# Design review: an antibody Fv against a Methanobrevibacter protein

Target sequence: MDEEKANLIAYVKSGKNRLKVLEIIKKHKKLVFASDIADEVGIRVNHMGTLLRELAEKGLLNNPNPSNKRQKLYQISEKGKEILNYFKE

Starting Fv: VH: QVQLQESGAELMKPGASVKLSCKTSGYDFEIYYMEWLKQRPGHGLEWVGEILPLNGETKYNEKFKGRATFTADTSSNMAYMQLSSLTTEDSAIYYCARIGGGLSDILDYWGQGTSVTVSS VL: DIVMTQSPSSLSVSAGEKVTLSCKSSQSLLDSLIGRNSLAWYQQKPGQAPKLLIYGASTRYSGVPDRFTGSGSGTDFTLTISSVQAEDLAVYYCQNYYDDVYTFGAGTKLELK

Co-folded model of the target and the binder:
């Protein structure tokens, strides 16, 4: 197993909402703001924003940055899909 | 009010290509996936594929891969589907539809459909 | 690929009757991570695009009358119309999203006697 992949699996597994948020974003067929999914997970929007930024820093989310948006947008990355597939096997 | 307006009916010959359009309004076009669907009489609904207009990311149903091509023009809020090498099996109504803003299994806004007839 | 089986293929009923439509999936549609079934029901009247009725197997879409009830989980799902109205005459489709692919059932045509 690739050491990078093993570290990402451990990272996702150790966080309370990390796996759930990745799955919810994968199921959303749009780019999402933190406010789009905060209620679905049951956490505050600013906490969701921090979580999404951390996931993107790990490469598990893409953070497209259209300059005309005030809030950050996220989508599942290819690496994020790979990690989710591990948990579904 | 979200609206999807599809192009008019097409009469085509086998072997030709057709390009269908879907003009959108009332939502942020570039951040939602656009879905394309096919409906033949007696065959129900079949997913053709999708595009994310922001970056042109696409995914195709394997049954249409290589014949269907999706594009989007974010300056005009237009999505397009081109279908090549037409056969009579391609005679159908084609829909554009948007995934509802929360869940991938919700097609909450649909175009009115474009009829394509392929006859010899 | 996932197979969706709808039954019956057609059904002829009188106004006011209760009807139950079946949709069966070859794979479980329950996402255990989020506790949700990726199963939707659509109504399509002649000459119109499909309209969403039910999502998440059991949640009514906004504006859908209470007589429409979705139920089931995993592989077996039903749509119940508690008292059929003339306006309910349509073809009903179930639809899933599984492994990045959308699949529709063949539909059930509801006709009035």
């Amino acid at each position: 197993m690739d050491e990078e992949k093993a570290n990402l699996i451990a990272y996702v597994k150790s966080g309370k909402n990390r796996l759930k948020v990745l799955e919810i974003i994968k199921k959303h067929k749009k780019l999402v703001f933190a406010s789009d999914i905060a209620d679905e997970v049951g956490i505050r929007v600013n906490h969701m924003g921090t979580l999404l930024r951390e996931l993107a820093e790990k490469g598990l989310l893409n953070n497209p940055n259209p300059s005309n948006k005030r809030q950050k947008l996220y989508q599942i990355s290819e690496k994020g899909k790979e990690i989710l597939n591990y948990f579904k096997e | 009010q979200v609206q999807l307006q599809e192009s008019g009916a097409e009469l085509m010959k086998p072997g030709a290509s057709v390009k269908l359009s879907c003009k959108t309004s009332g939502y942020d076009f570039e951040i939602y996936y656009m879905e394309w669907l096919k409906q033949r009489p007696g065959h129900g609904l079949e997913w053709v594929g999708e595009i994310l207009p922001l970056n042109g990311e696409t995914k195709y149903n394997e049954k249409f891969k290589g014949r269907a091509t999706f594009t989007a023009d974010t300056s005009s809020n237009m999505a397009y589907m081109q279908l090549s090498s037409l056969t009579t099996e391609d005679s159908a109504i084609y829909y554009c539809a948007r995934i509802g803003g929360g869940l991938s299994d919700i097609l909450d806004y649909w175009g009115q459909g474009t009829s394509v007839t392929v006859s010899s | 690929d996932i197979v969706m089986t709808q039954s019956p293929s057609s059904l002829s009923v009188s106004a006011g009757e209760k009807v139950t439509l079946s949709c069966k999936s070859s794979q479980s549609l329950l996402d255990s991570l989020i506790g949700r079934n990726s199963l939707a029901w659509y109504q399509q009247k002649p000459g119109q695009a499909p309209k969403l009725l039910i999502y998440g197997a059991s949640t009514r879409y906004s504006g859908v009358p209470d007589r429409f009830t979705g139920s089931g989980s995993g592989t077996d799902f039903t749509l119940t119309i508690s008292s059929v109205q003339a306006e309910d005459l349509a073809v009903y489709y179930c639809q899933n999203y599984y492994d990045d692919v959308y699949t529709f059932g063949a539909g059930t045509k509801l006709e009035l006697k």

The target is a plant O-methyltransferase dimerisation domain-containing protein from Methanobrevibacter, possibly just one domain of it. Binder residues carry H: (heavy chain) or L: (light chain), numbered sequentially along each chain. Target residues have no prefix.

The site is rich in lysine. The heavy chain meets the H28–L31 loop and reaches P66, K69 and Q75, while CDR-L1 lies along the helix bearing L19, E23, I24 and K27. All structures and binding effects here are computed, not measured.

## Round 1: H:I31D, H:N55T, H:E57Y

Under these substitutions, predicted affinity drops sharply, and the variant cannot be placed reliably. In the starting design, H:I31 lies against L31 and shares a backbone hydrogen bond with it, H:N55 grazes Q75, and H:E57 hydrogen-bonds to Q75. Aspartate seems a poor neighbor for leucine, but the effects cannot be separated.

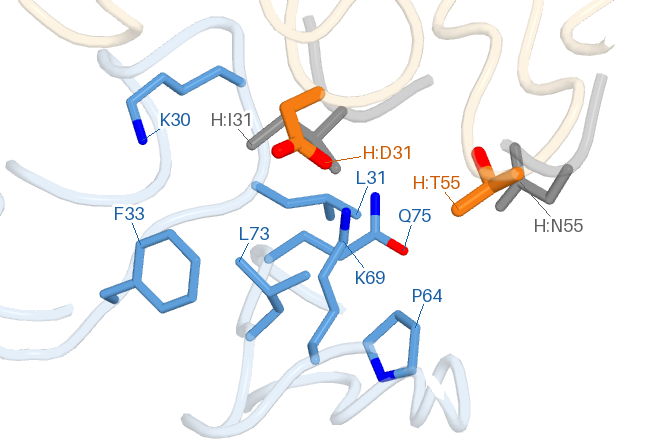
H:I31D and H:N55T near L31, K69 and Q75, with old side chains gray, new ones orange and target residues blue. Only one of the repeated predictions is pictured each time, with dashes for its possible hydrogen bonds; a bond that most other predictions lack is treated as absent in the text.

## Round 2: H:D28V, H:S104V, L:D31E

The modelled interaction suffers badly, leaving no trustworthy pose. Originally, H:D28 pairs with K69, H:S104 bonds backbone to backbone with K27, and L:D31 pairs with K27 beside the like-charged E23. Valine cannot form a salt bridge, and the longer glutamate may crowd E23.

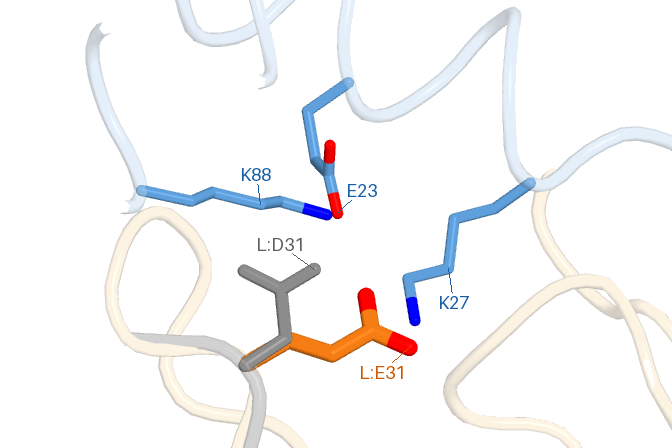
L:D31E with E23, K27 and K88.

## Round 3: L:D99T

Following L:D99T, the Fv is predicted to bind much more weakly. Neither side chain in this CDR-L3 position holds a steady contact, yet the binder moves, losing the H:I31 backbone bond to L31 and the H:E57 bond to Q75. Local contacts do not explain this, though removing an acid near a basic surface may matter.

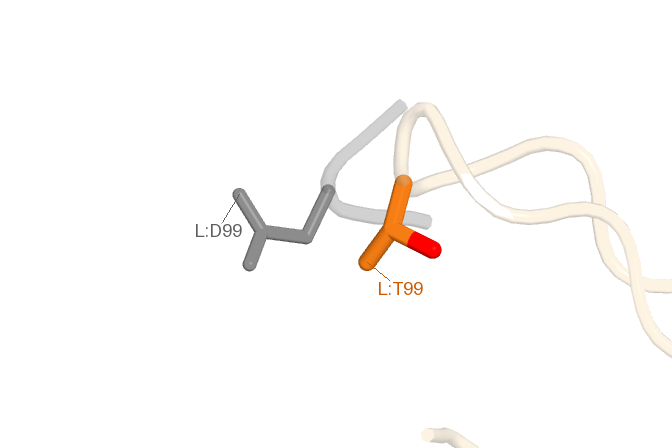
L:D99T, with no target residue close enough to draw.

## Round 4: H:L54A, H:G101E, L:V101P

My guess from the prediction is that these weaken binding. In CDR-H2, H:A54 trades the leucine's contacts with L31, P64 and P66 for N65. H:E101 reaches F33, where glycine only brushed H28 and K30, and L:P101, like the valine, has no steady partner. The Fv resettles, and H:I31 leaves L31.

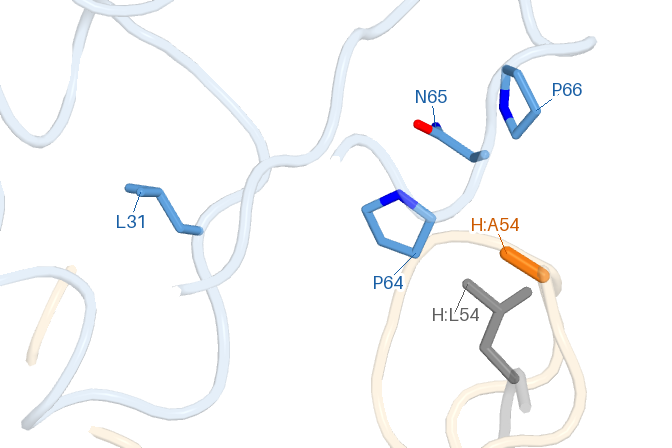
H:L54A with L31, P64, N65 and P66.

## Round 5: H:Y33N, L:D100V, L:Y102H

Under this set, predicted binding is worse. H:N33 hydrogen-bonds to the K29 backbone but lacks the tyrosine's packing against that lysine. L:V100 and L:H102, replacing residues that scarcely meet the target, also bond to K29. These new bonds apparently do not offset a rearrangement that costs contacts with K30 and L31.

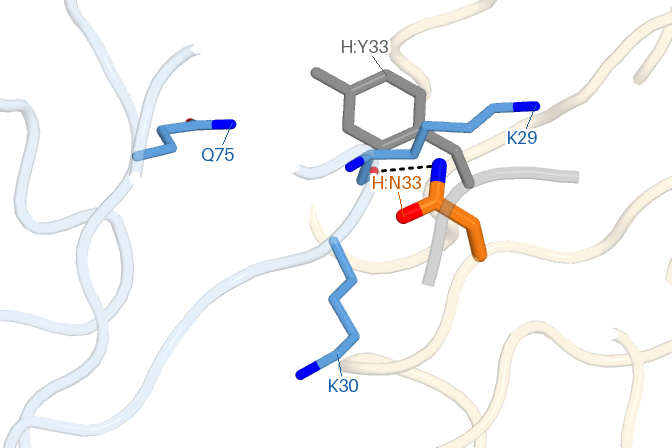
H:Y33N with K29, K30 and Q75.

## Round 6: L:L33I

Under L:L33I, predicted affinity goes up. The isoleucine keeps the leucine's contacts with L19 and E23 and adds K88, although L:I34 lets go of K27. Branching nearer the backbone may fit this patch between helices more closely. L:I33 is carried forward in the best design so far.

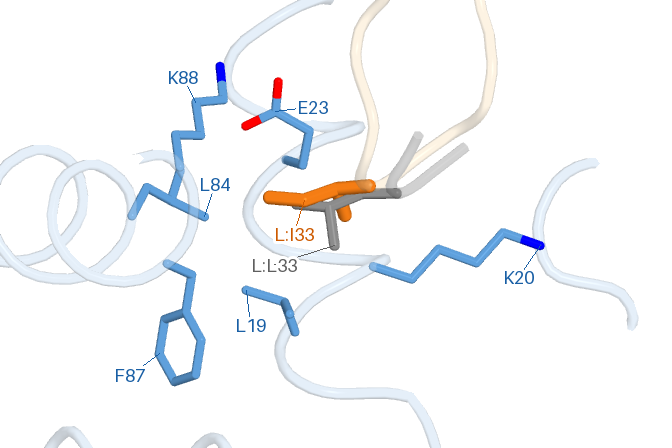
L:L33I with L19, E23 and K88.

## Round 7: H:L52E, H:L54F, L:I34R

The computed interaction suffers heavily, and no dependable pose emerges. All three original residues provide nonpolar packing: H:L52 against L31, H:L54 against L31, P64 and P66, and L:I34 against E23 and I24. Added charge or extra bulk could spoil these contacts.

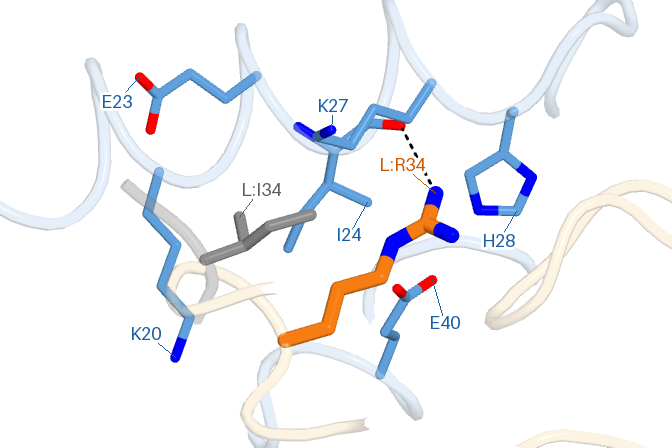
L:I34R with E23, I24 and K27.

## Round 8: H:D105N

Following H:D105N, the Fv is expected to bind far more weakly. The CDR-H3 aspartate has no steady partner, whereas asparagine bonds to the backbone of K27 and K29 and touches H28. The binder shifts, losing the backbone bonds from H:I31 to L31 and H:Y33 to K29. The new contacts seem to come at the expense of CDR-H1.

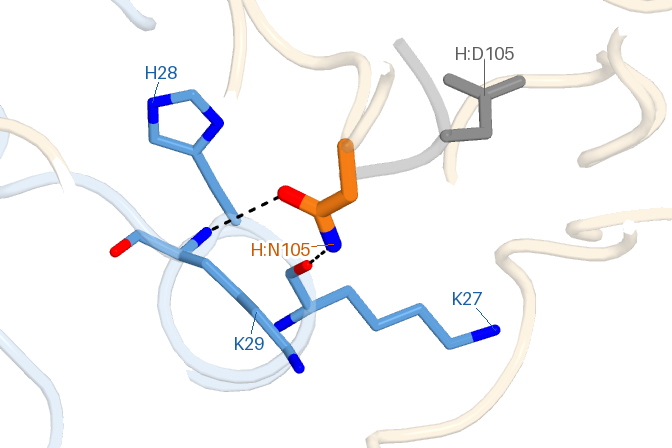
H:D105N with K27, H28 and K29.

## Round 9: H:G101S, H:D105N, L:Y98L

I read the prediction as greatly weakened binding. H:S101 skims D36 instead of H28, H:N105 now rests against K30, and L:L98 grazes K27, where tyrosine had no steady contact. The displaced Fv again loses the H:Y33 backbone bond to K29. Round 8 suggests H:D105N alone could account for the decline.

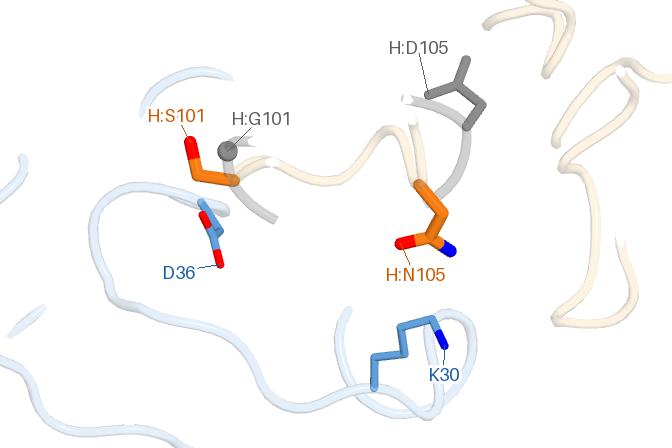
H:D105N and H:G101S with K30 and D36.

## Round 10: L:I33N

Under L:I33N, modelled binding is much worse. Asparagine only skims K20 and E23, giving up the isoleucine's fit against L19, E23 and K88, and L:D31 loses its packing against E23. The patch appears to need a hydrophobic side chain, which can also cover the carbon stems of glutamate and lysine.

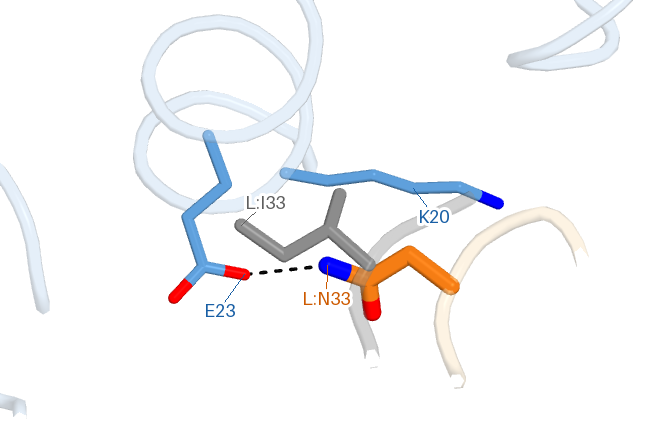
L:I33N with K20 and E23.

## Round 11: H:I31F

Under H:I31F, predicted affinity goes down. The ring finds F33 and L73, but the packing and backbone bond with L31 disappear. As the Fv moves, H:Y32 leaves K30 and H:Y33 loses its backbone bond to K29. Phenylalanine is probably too large to keep CDR-H1 aligned with the target loop.

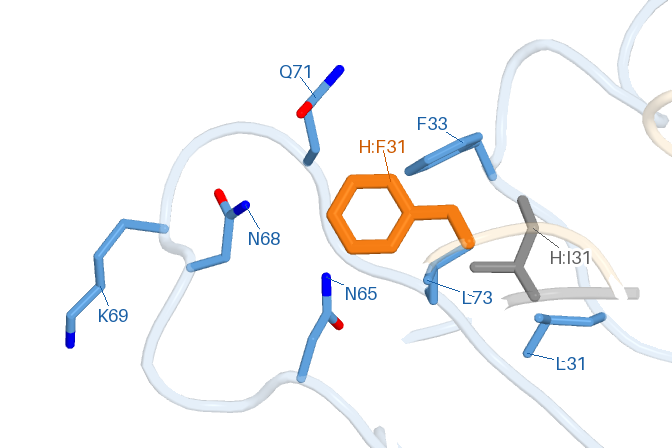
H:I31F with L31, F33 and L73.

## Round 12: H:G102D

The predicted interaction suffers severely with H:G102D. In the best design so far, this CDR-H3 glycine bonds backbone to backbone with K29. Aspartate lies against H28 instead, and L:I34 loses I24. The backbone bond may depend on glycine's small size or flexibility.

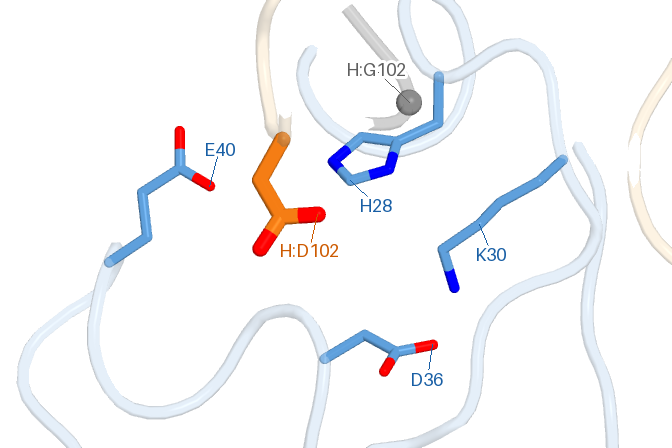
H:G102D with H28, K30, D36 and E40.

## Round 13: H:L54A, H:I106E, L:Y102W

Following these substitutions, the Fv is predicted to bind more strongly. H:E106 forms a salt bridge with K30 where isoleucine had no steady contact, despite nearby D36. L:W102 lies against K29, which tyrosine only brushed, and H:A54 retains just P66. Elsewhere, H:L103 gains I24 and K27, while H:S104 releases K27.

An acid and a broad ring both suit lysines, but no substitution is tested alone, and H:L54A also appears in the losing round 4 variant. All three are carried forward.

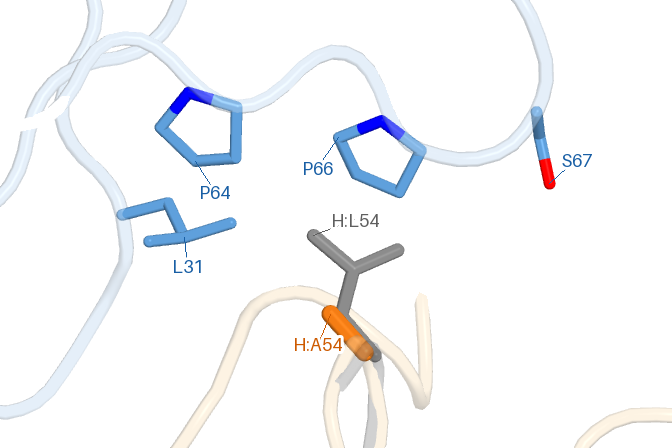
H:L54A with L31, P64, P66 and S67.

## Round 14: L:D31F

The prediction suggests that L:D31F greatly weakens binding. The aspartate now bridges K27 and K88. Phenylalanine touches I24 and K27 but cannot pair with their surrounding charges, and the repositioned Fv loses the H:D28 salt bridge to K69. The acid's attraction to the lysines apparently outweighs repulsion from E23.

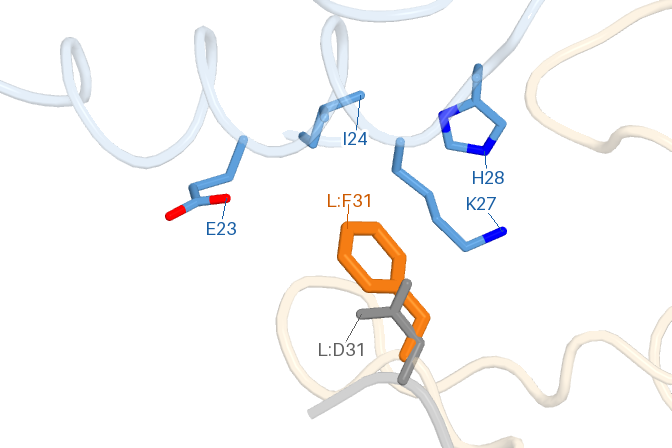
L:D31F with E23, I24 and K27.

## Round 15: L:I33L

Under this return to leucine, computed binding is far worse. The side chain keeps E23 but swaps L19 and K88 for I24 and K27. The whole binder moves, and H:E30 loses P66 and S67. With rounds 6 and 10, this suggests that shape matters here as well as hydrophobicity.

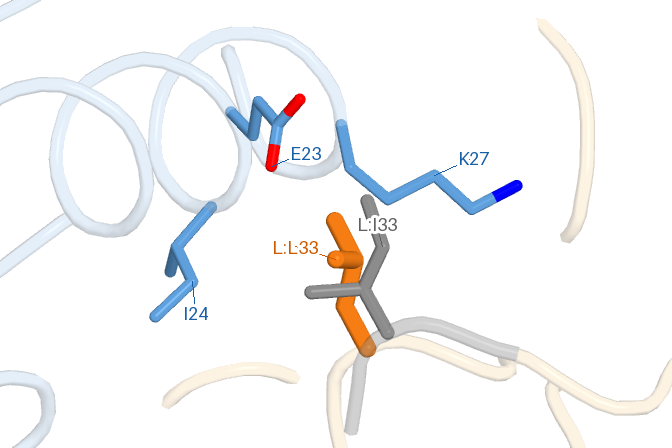
L:I33L with E23, I24 and K27.

## Round 16: H:G101A

Under H:G101A, expected affinity goes down. Glycine lightly touches K27 and K29, while alanine has no steady contact. H:L103 loses I24, and the H:E106 salt bridge to K30 breaks. Even a methyl group may reshape CDR-H3, which would fit the losing variants with glutamate and serine here.

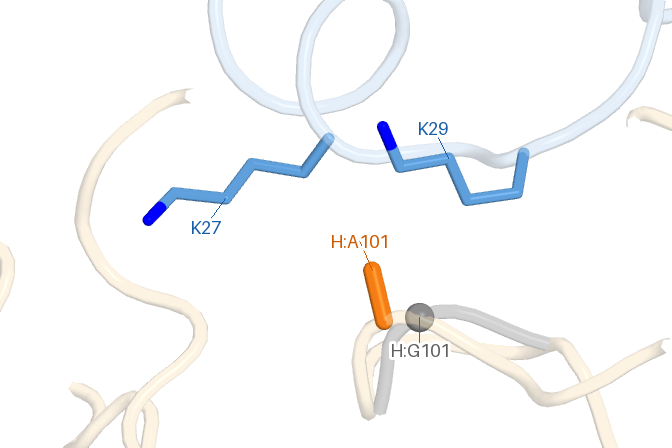
H:G101A with K27 and K29.

## Round 17: H:I99L, L:R36K, L:S38R

The modelled interaction suffers greatly, and the variant's placement is uncertain. Beforehand, H:I99 grazes K29, L:R36 pairs with E40, and L:S38 hydrogen-bonds to K27. A long, positive arginine beside K27 is a plausible cause, though it is not isolated.

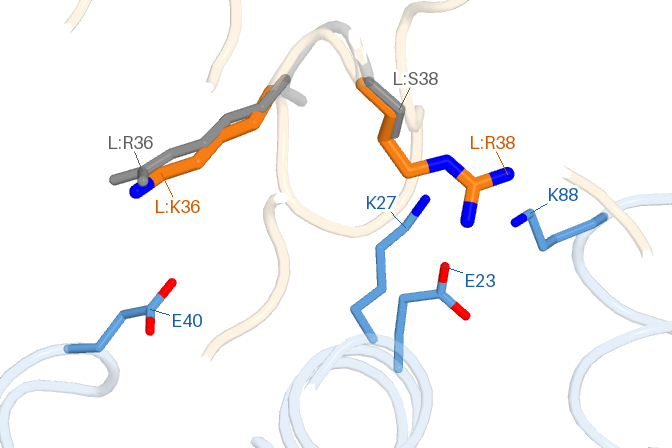
L:S38R and L:R36K with E23, K27, E40 and K88.

## The best design

The round 13 design is the overall best, carrying L:L33I, H:L54A, H:I106E and L:Y102W. Its interface is confidently modelled, and it is predicted to bind far better than the starting Fv.

Final Fv: VH: QVQLQESGAELMKPGASVKLSCKTSGYDFEIYYMEWLKQRPGHGLEWVGEILPANGETKYNEKFKGRATFTADTSSNMAYMQLSSLTTEDSAIYYCARIGGGLSDELDYWGQGTSVTVSS VL: DIVMTQSPSSLSVSAGEKVTLSCKSSQSLLDSIIGRNSLAWYQQKPGQAPKLLIYGASTRYSGVPDRFTGSGSGTDFTLTISSVQAEDLAVYYCQNYYDDVWTFGAGTKLELK

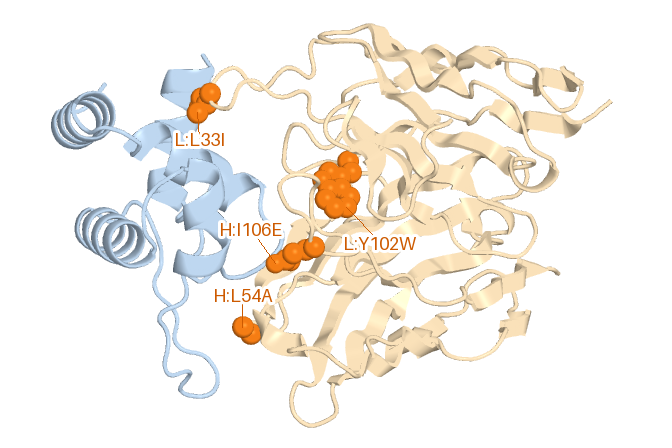
The final complex, with the target pale blue, the binder pale orange and side chains that differ from the start as orange spheres.

## What this target wants

The predictions favor CDR-H1 aligned with the K29–L31 loop through the backbones of H:I31 and H:Y33, with isoleucine preferred to phenylalanine at H:31. Aromatic residues cover the lysines: H:Y33 and L:W102 at K29, and H:Y32 at K30. On the helical side, the predictions favor isoleucine specifically at L:33, supported by the hydrophobic L:I34 and H:L103 around I24.

The favored design also meets lysines with acids: L:D31 at K27 and K88, H:E50 at K29, H:E106 at K30, H:D28 and H:E30 at K69, L:D99 at K26, and L:D100 at K81. L:R36 supplies the opposite charge for E40.

The predictions argue against neutralizing L:D31, L:D99 or H:D105, adding side chains at H:G101 or H:G102, and putting a polar residue at L:33. They also disfavor gaining local contacts at the cost of the backbone bonds to K29 and L31.